# A minibinder against ribosomal-protein-alanine N-acetyltransferase

The target is ribosomal-protein-alanine N-acetyltransferase from Desemzia.

Target sequence: MNQSSDNQQLGKVRFSFESEEGVGPAELFSLADESYLTSSPWSIGGFAEDMKSEHAYYGLAMNDTGCIGYMGYHLLFDEAEITNFVIKKNFQQQGIATRLLQAGLNELKKKECKKIFLEVRESNQPAIRLYENNGFVRLGIRKNYYHEPEENAIIMQLTL

Starting binder: GMSEKKKEAFNELEELADELKNPDLTKEELEEIREKLDEIQAKIAGFPPDPDKHRMSILARLLKRRVEKLLEELKQ

Backbone model:
């Protein structure tokens, strides 16, 4: 009865950018709503409409329990904008956000994307740090861009 | 109402996205598209803040960046 073996693969997380894996708008909303108090301004209906757009894509972080995070983005020609970035709360602080972002950037490189943009609430320091640590730079501020609560957006860019 | 104005703005954006697929657009045509995008962005800015406004703003910015890039390429 030897229990000493610890050969389990760390990070049984995979990333899928080719299919929705059965993930629908309600699950995307639930993950967003669970992860931050003020995170997503989007309703279930907002996700449903976005998923119908031919310009919208979702990269998923999956494990044996299902979807534990995602990166939503729009891609049009050679530029993209990240619209949502979510890691389920009990999977945060394990490097999964960095891995998902890097996988998404590699996918966008394969699609010949040249520039990636995003907006983020000024108060969302964890997200700002994530993006800066991966090469995004601040371009400017949109005053009072977000509502409920009202807050500035930081505009950030990465050149690939 | 407001719902119809949002649908019109979104449809206008999708039409411009299709126009931008044309590889033979002239400088004058691109400048016209940029002007239309500026008008649509102003219209969107006047909408109440909600998810539809946010999604339309994202698409409009992507389209405007594409137009600016194409205009810059024509300078060369």

Every structure and every effect on binding described here is a computational prediction, not a measurement.

## The H74–F77 stretch and the neighbouring acids of the target

What L20F/L59T does to predicted binding is weaken it, so the starting design remains the incumbent, the best so far and the parent of the next variant. Binder F20 rests on target F77, as the leucine did. Binder L59 only grazes target H55 and L76, whereas T59 hydrogen-bonds to target H74. Binder E14 meanwhile loses its hydrogen bond to target H55, which may offset that gain.

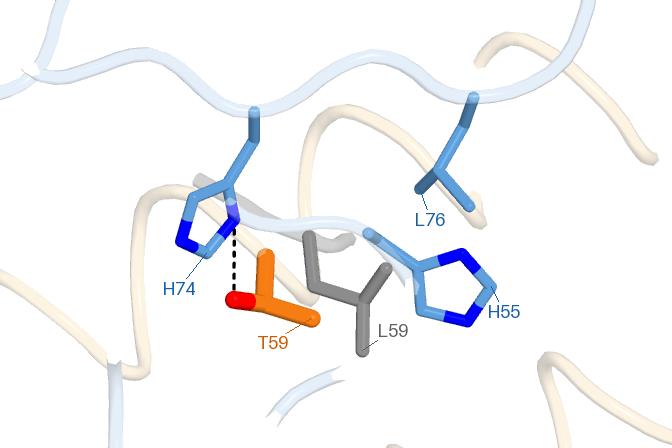
L59T beside target H55, H74 and L76, with the old side chain in gray, the new one in orange and target residues in blue. In every panel, a dashed line is a polar contact in that particular model; the discussion ignores those that don't recur across predictions.

When it comes to R61F/R66P, modelled binding gets far worse. In the incumbent, R61 forms salt bridges with target E81 and E119, and R66 lies against target F77. The variant cannot be placed reliably on the target. Phenylalanine cannot pair with acids and proline tends to break a helix, so either edit could be responsible.

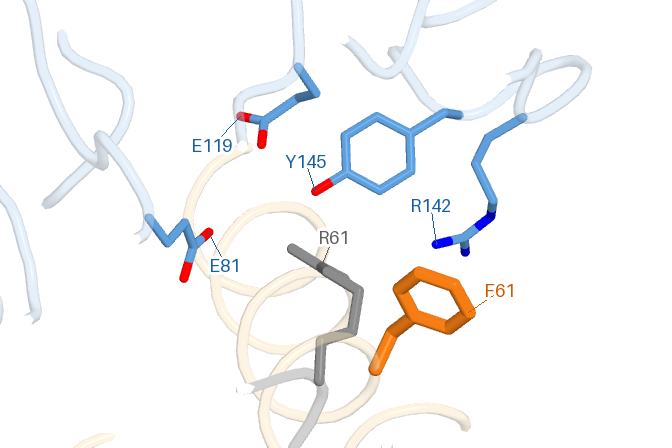
R61F with target E81, E119, R142 and Y145.

If you make P51I/R61V/L62I, predicted binding goes down. Binder P51 originally touches target W42, while binder L62 nestles among target H74, L76, E79 and A80. The new contacts are uncertain. Plausible costs are the lost charge at 61 and the arrival of three β-branched residues, which generally suit helices less well than leucine or arginine.

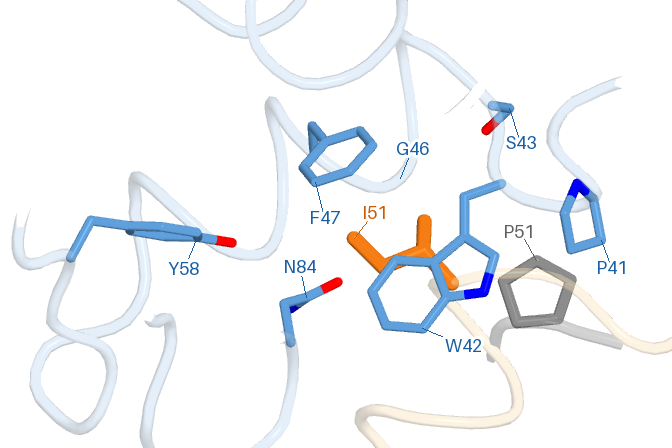
P51I with target W42, G46 and their neighbours.

What K21I/R55K/R61N is expected to do to binding is weaken it. The incumbent's K21 leans on target F77, and its R55 lies across target W42, E49 and D50. No dependable arrangement emerges for the variant. Lysine keeps the charge at 55 but lacks arginine's flat guanidinium group, and asparagine at 61 is short and neutral; both differences may matter.

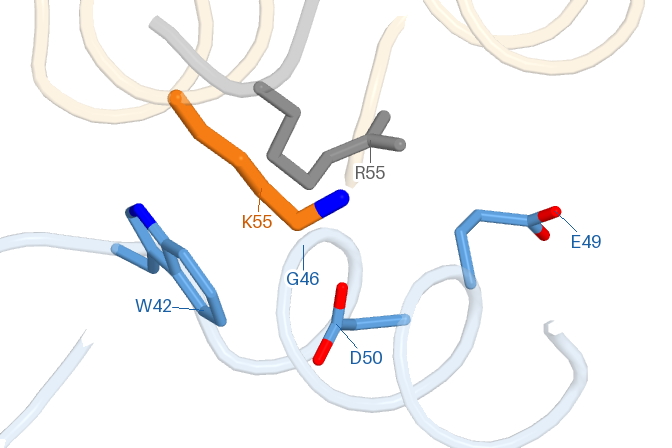
R55K with target W42, G46, E49 and D50.

With S3T/K6Q/L59Y, computed binding gets worse. Binder positions 3 and 6 have no lasting contact before or after. Y59 packs against target H74, while binder I58 loses its contact there, suggesting that the large ring competes with its neighbour. Binder E14 switches its hydrogen bond from target H55 to S53. New packing of binder M2 on target E49 and binder A17 on target H55 does not rescue the variant.

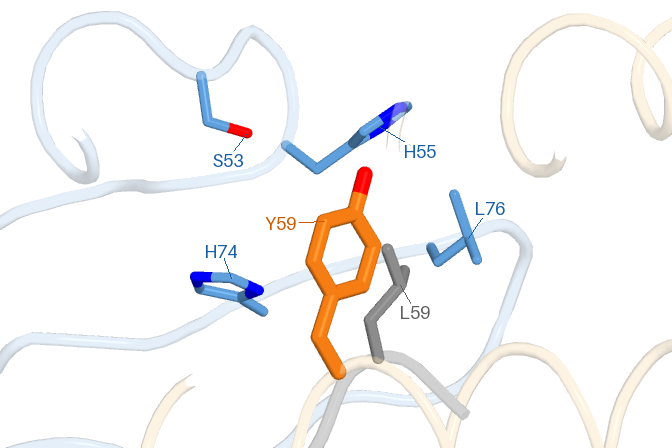
L59Y with target S53, H55, H74 and L76.

Make R66K/K69E, and predicted binding goes down. Binder K66 keeps the contact with target F77 and adds a salt bridge to target D78. Position 69, however, gives up its own bridge to D78 and now holds a negative charge near target D78 and E79. Repulsion at this acidic edge is the likeliest explanation.

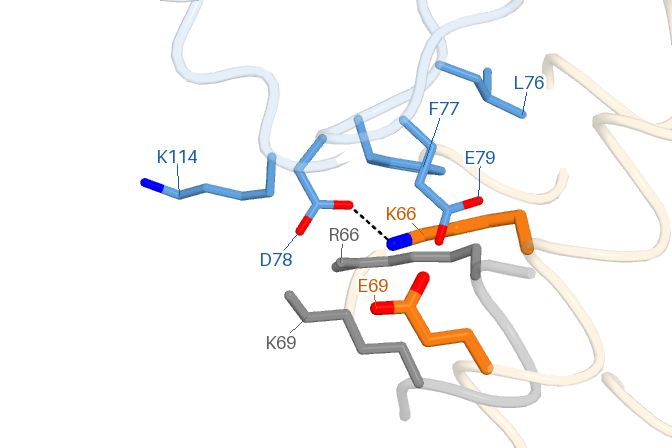
R66K and K69E with target F77, D78 and E79.

The modelled effect of L59H/R66L is to weaken binding. The edits replace a leucine that scarcely meets the target and an arginine that rests on target F77. Leucine might seem a natural partner for that ring, but it removes a positive charge beside an acidic loop. The variant's placement is too uncertain for contacts to settle the cause.

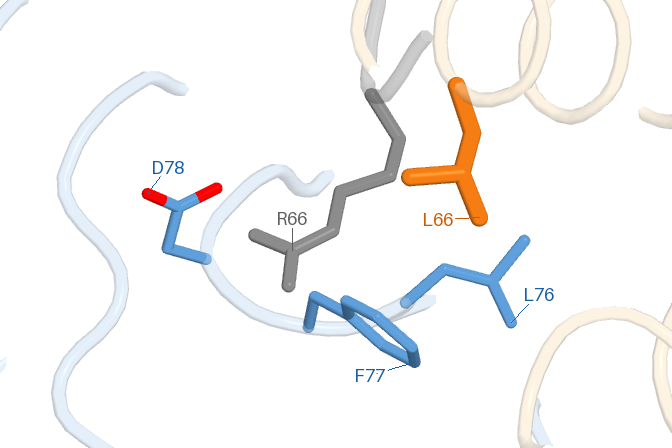
R66L with target L76, F77 and D78.

## Target W42, Y145 and the adjoining strands

When it comes to E14N/H54I/R61K, predicted binding gets worse. In the incumbent, E14 hydrogen-bonds to target H55, and H54 hydrogen-bonds to target W42 while packing against W42 and Y145. The variant has no trustworthy pose. Isoleucine offers neither a ring nor a polar side chain, and keeping a positive charge at 61 is evidently not enough in this combination.

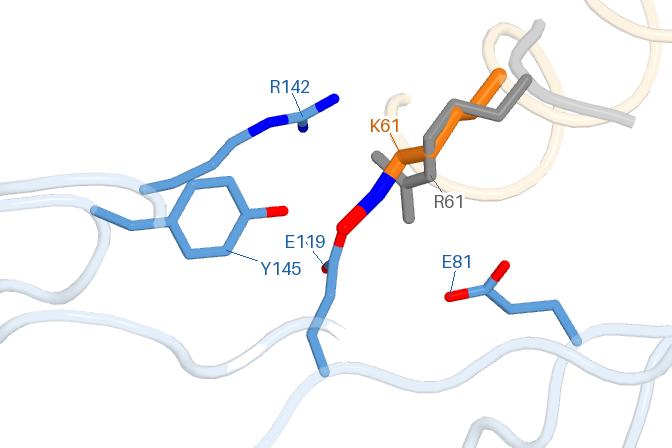
R61K with target E81, E119, R142 and Y145.

If you make S57W/R61I, computed binding goes down. Binder S57 has no consistent partner, and the model cannot say where the tryptophan would settle. Isoleucine at 61 removes a like-charge encounter with target R142, but also forfeits the bridges to target E81 and E119. Hydrophobic bulk seems a poor substitute at this charged patch.

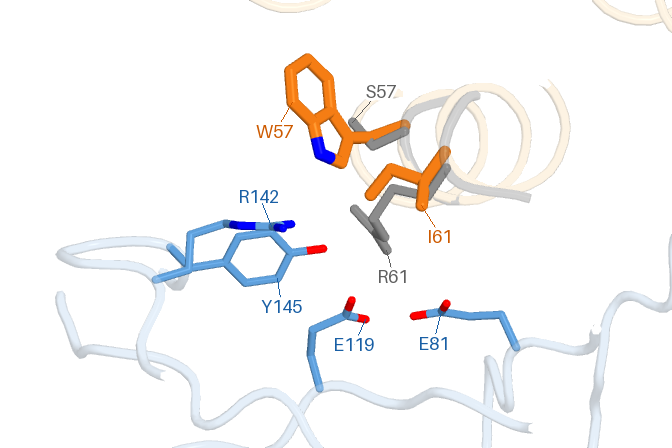
R61I and S57W with target E81, E119, R142 and Y145.

What L20F/P49N/R65F does to predicted binding is weaken it greatly. The incumbent's L20 touches target F77, and its P49 touches target H147. Its R65 lies along target E79 and F117 and pairs with target E81. The variant yields no reliable complex. Losing a charge among acids and loosening a proline-stiffened loop may both contribute.

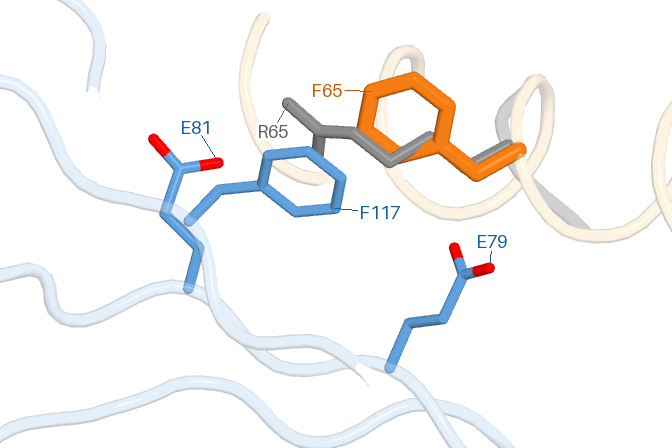
R65F with target E79, E81 and F117.

With H54Y/L59D, modelled binding gets far better, and this variant becomes the incumbent. Binder Y54 packs against target Y145, though the histidine's contacts with target W42 are absent. Binder D59 turns a marginal position into an engaged one, hydrogen-bonding to target H74 and packing against target L76. Elsewhere, binder E14 gains packing on target H55 and binder L63 on target F77, while binder I58 loses target T83 and binder R65 its bridge to target E81.

The earlier T59 also bonded to H74, so that bond alone does not guarantee a gain. Aspartate's charge and fit may matter, or the tyrosine's larger ring, but neither edit is tested alone.

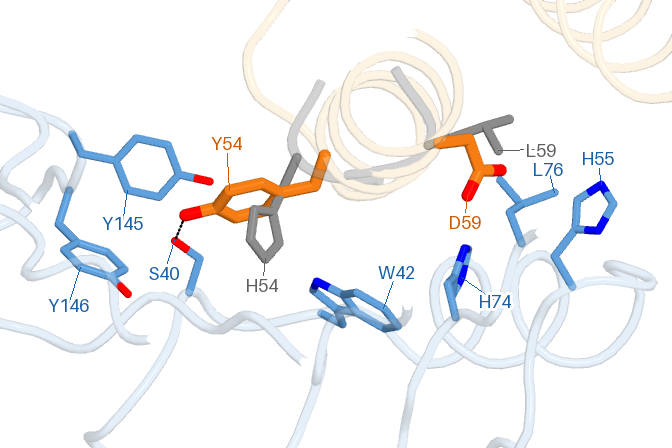
H54Y and L59D with target W42, H74, L76 and Y145.

Make K21R/L62M in this new incumbent, and predicted binding goes down. Binder R21 touches target F77 just as lysine did. Binder M62 keeps target H74, L76 and A80 but exchanges E79 for L75 and E81. Binder R65 regains its bridge to target E81, yet binder R55 loses packing on target E49 and H74, and binder E14 on target H55. The flexible methionine may seat the helix less well than leucine.

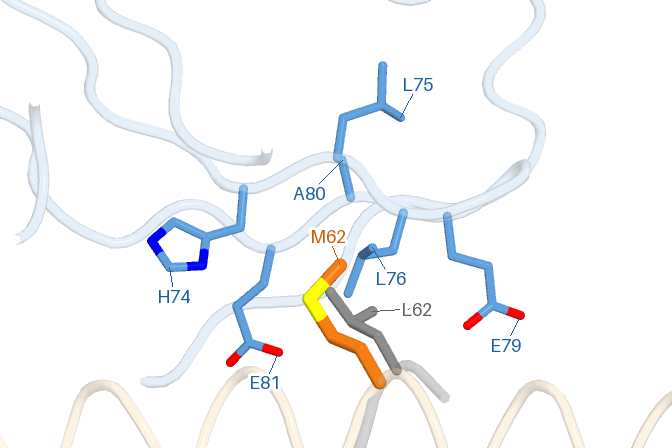
L62M with target H74, L75, L76, E79, A80 and E81.

The computed effect of D52N/Y54F/D59Y is to weaken binding sharply. Binder position 52 only brushes target E49 in either form, and F54 packs broadly against target W42, T83 and Y145. Y59 still touches target L76 but hydrogen-bonds to target H55 instead of H74. Binder E14 loses its hold on H55, and binder K21 leaves target F77. Both variants with Y59 fare poorly, which suggests, without isolating it, that a bulky residue here disturbs its neighbours.

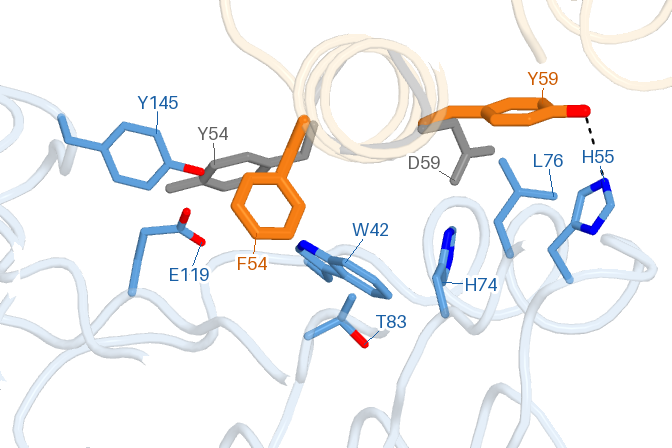
Y54F and D59Y with target W42, H55, H74, L76 and Y145.

## From target D50 across the sheet

When it comes to A17R/R55N/K69A, predicted binding gets far worse. The incumbent's R55 packs against target W42, E49, D50 and H74, forms a salt bridge with D50 and hydrogen-bonds to the backbone of target G46. Asparagine is probably too short to do all this. Alanine at 69 cannot pair with target D78, and arginine adds bulk where binder A17 just reaches target L76 and F77. The variant's own contacts cannot be assigned with confidence.

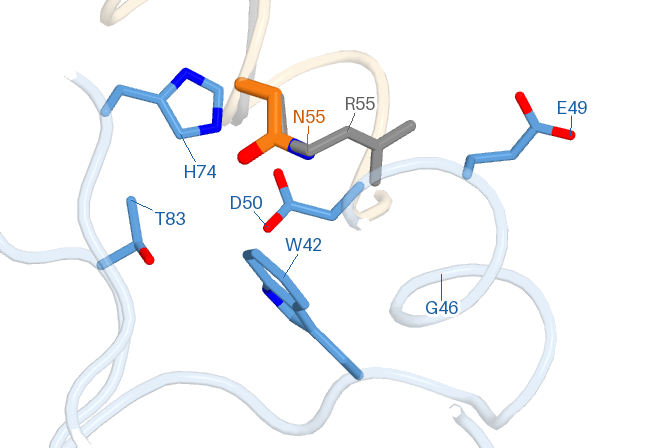
R55N, with the variant laid onto the earlier design's pose, beside target W42, G46, E49, D50 and H74.

If you make R55N/I58L/R66Y, modelled binding goes down steeply. Binder N55 hydrogen-bonds to target D50 and touches target H74, but the salt bridge and the contacts with target W42, G46 and E49 are gone. Binder L58 still meets target H74 and E81, and Y66 still meets target F77. Position 55 is therefore the main suspect, although binder R65 also loses a salt bridge that it makes to target E79 in the incumbent.

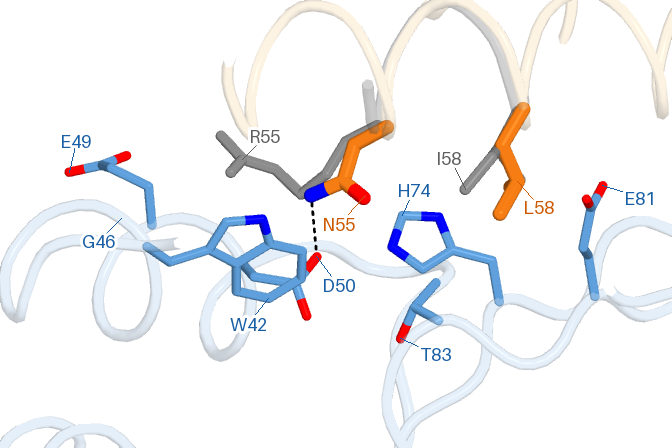
R55N and I58L with target W42, D50, H74 and E81.

What A17I/P51S/I58V does to predicted binding is strengthen it, and all three edits pass into the incumbent. Binder I17 packs against target H55 and L76, where alanine made only glancing contact. Binder S51 keeps target W42 but not G46. The smaller V58 retains target H74 and E81 and adds T83. Binder E14 loses packing on target H55 but escapes the like charge of target E54, and binder R55 slips off target H74. Better filling at 17 and a closer fit at 58 are plausible, inseparable causes.

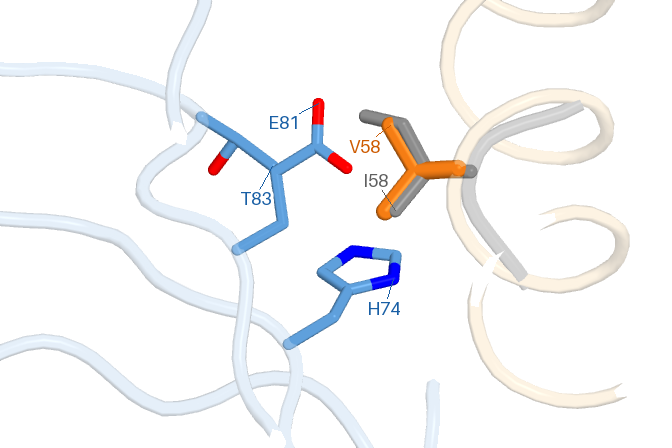
I58V with target H74, E81 and T83.

With K5E/R65H/E72A, computed binding stays about where it was, and the incumbent is kept. Binder positions 5 and 72 make no persistent contact in either form. H65 packs against target E79 and F117 as arginine did, replacing the salt bridge to E79 with a hydrogen bond. It also avoids arginine's like-charge approach to target K115, so the loss and the relief may cancel.

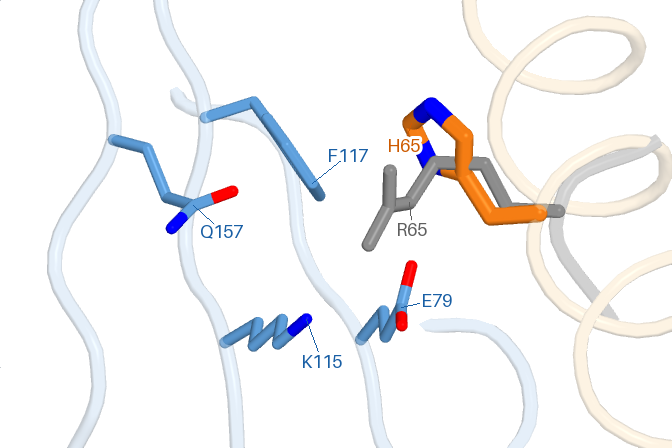
R65H with target E79, K115, F117 and Q157.

## The interface as a whole

The best design carries A17I/P51S/H54Y/I58V/L59D. Its interface is modelled with confidence, and it is predicted to bind far better than the starting binder.

Final binder: GMSEKKKEAFNELEELIDELKNPDLTKEELEEIREKLDEIQAKIAGFPPDSDKYRMSVDARLLKRRVEKLLEELKQ

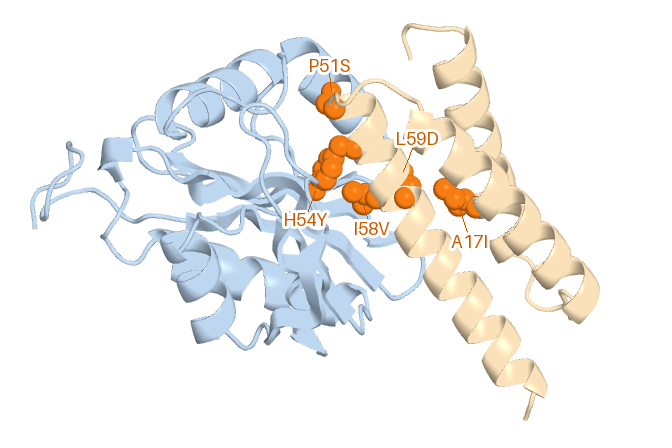
The final complex, with the target in pale blue, the binder in pale orange and side chains that differ from the start as orange spheres.

The predictions favor a third helix that meets the target's acids with positive charges: binder R55 for target D50, R61 for target E81 and E119, and K69 for target D78. Every variant that replaces one of these fares worse, though always alongside other edits. Position 65 appears more tolerant, accepting arginine or histidine against target E79 and F117.

Between these charges, the favored binder has tyrosine at 54 against target W42 and Y145, a compact valine at 58 over target H74, E81 and T83, and a short aspartate at 59 that both bonds to H74 and touches target L76. Binder I17, L62 and L63 supply hydrophobic cover for L76, while binder L20, K21 and R66 surround target F77 and binder E14 hydrogen-bonds to target H55.

The predictions argue against shortening the arginines at 55 and 61, placing a ring at 59, putting an acid at 69 or introducing proline at 66. They also caution against judging an edit by its new contacts alone, since several variants gain one contact while dislodging others nearby.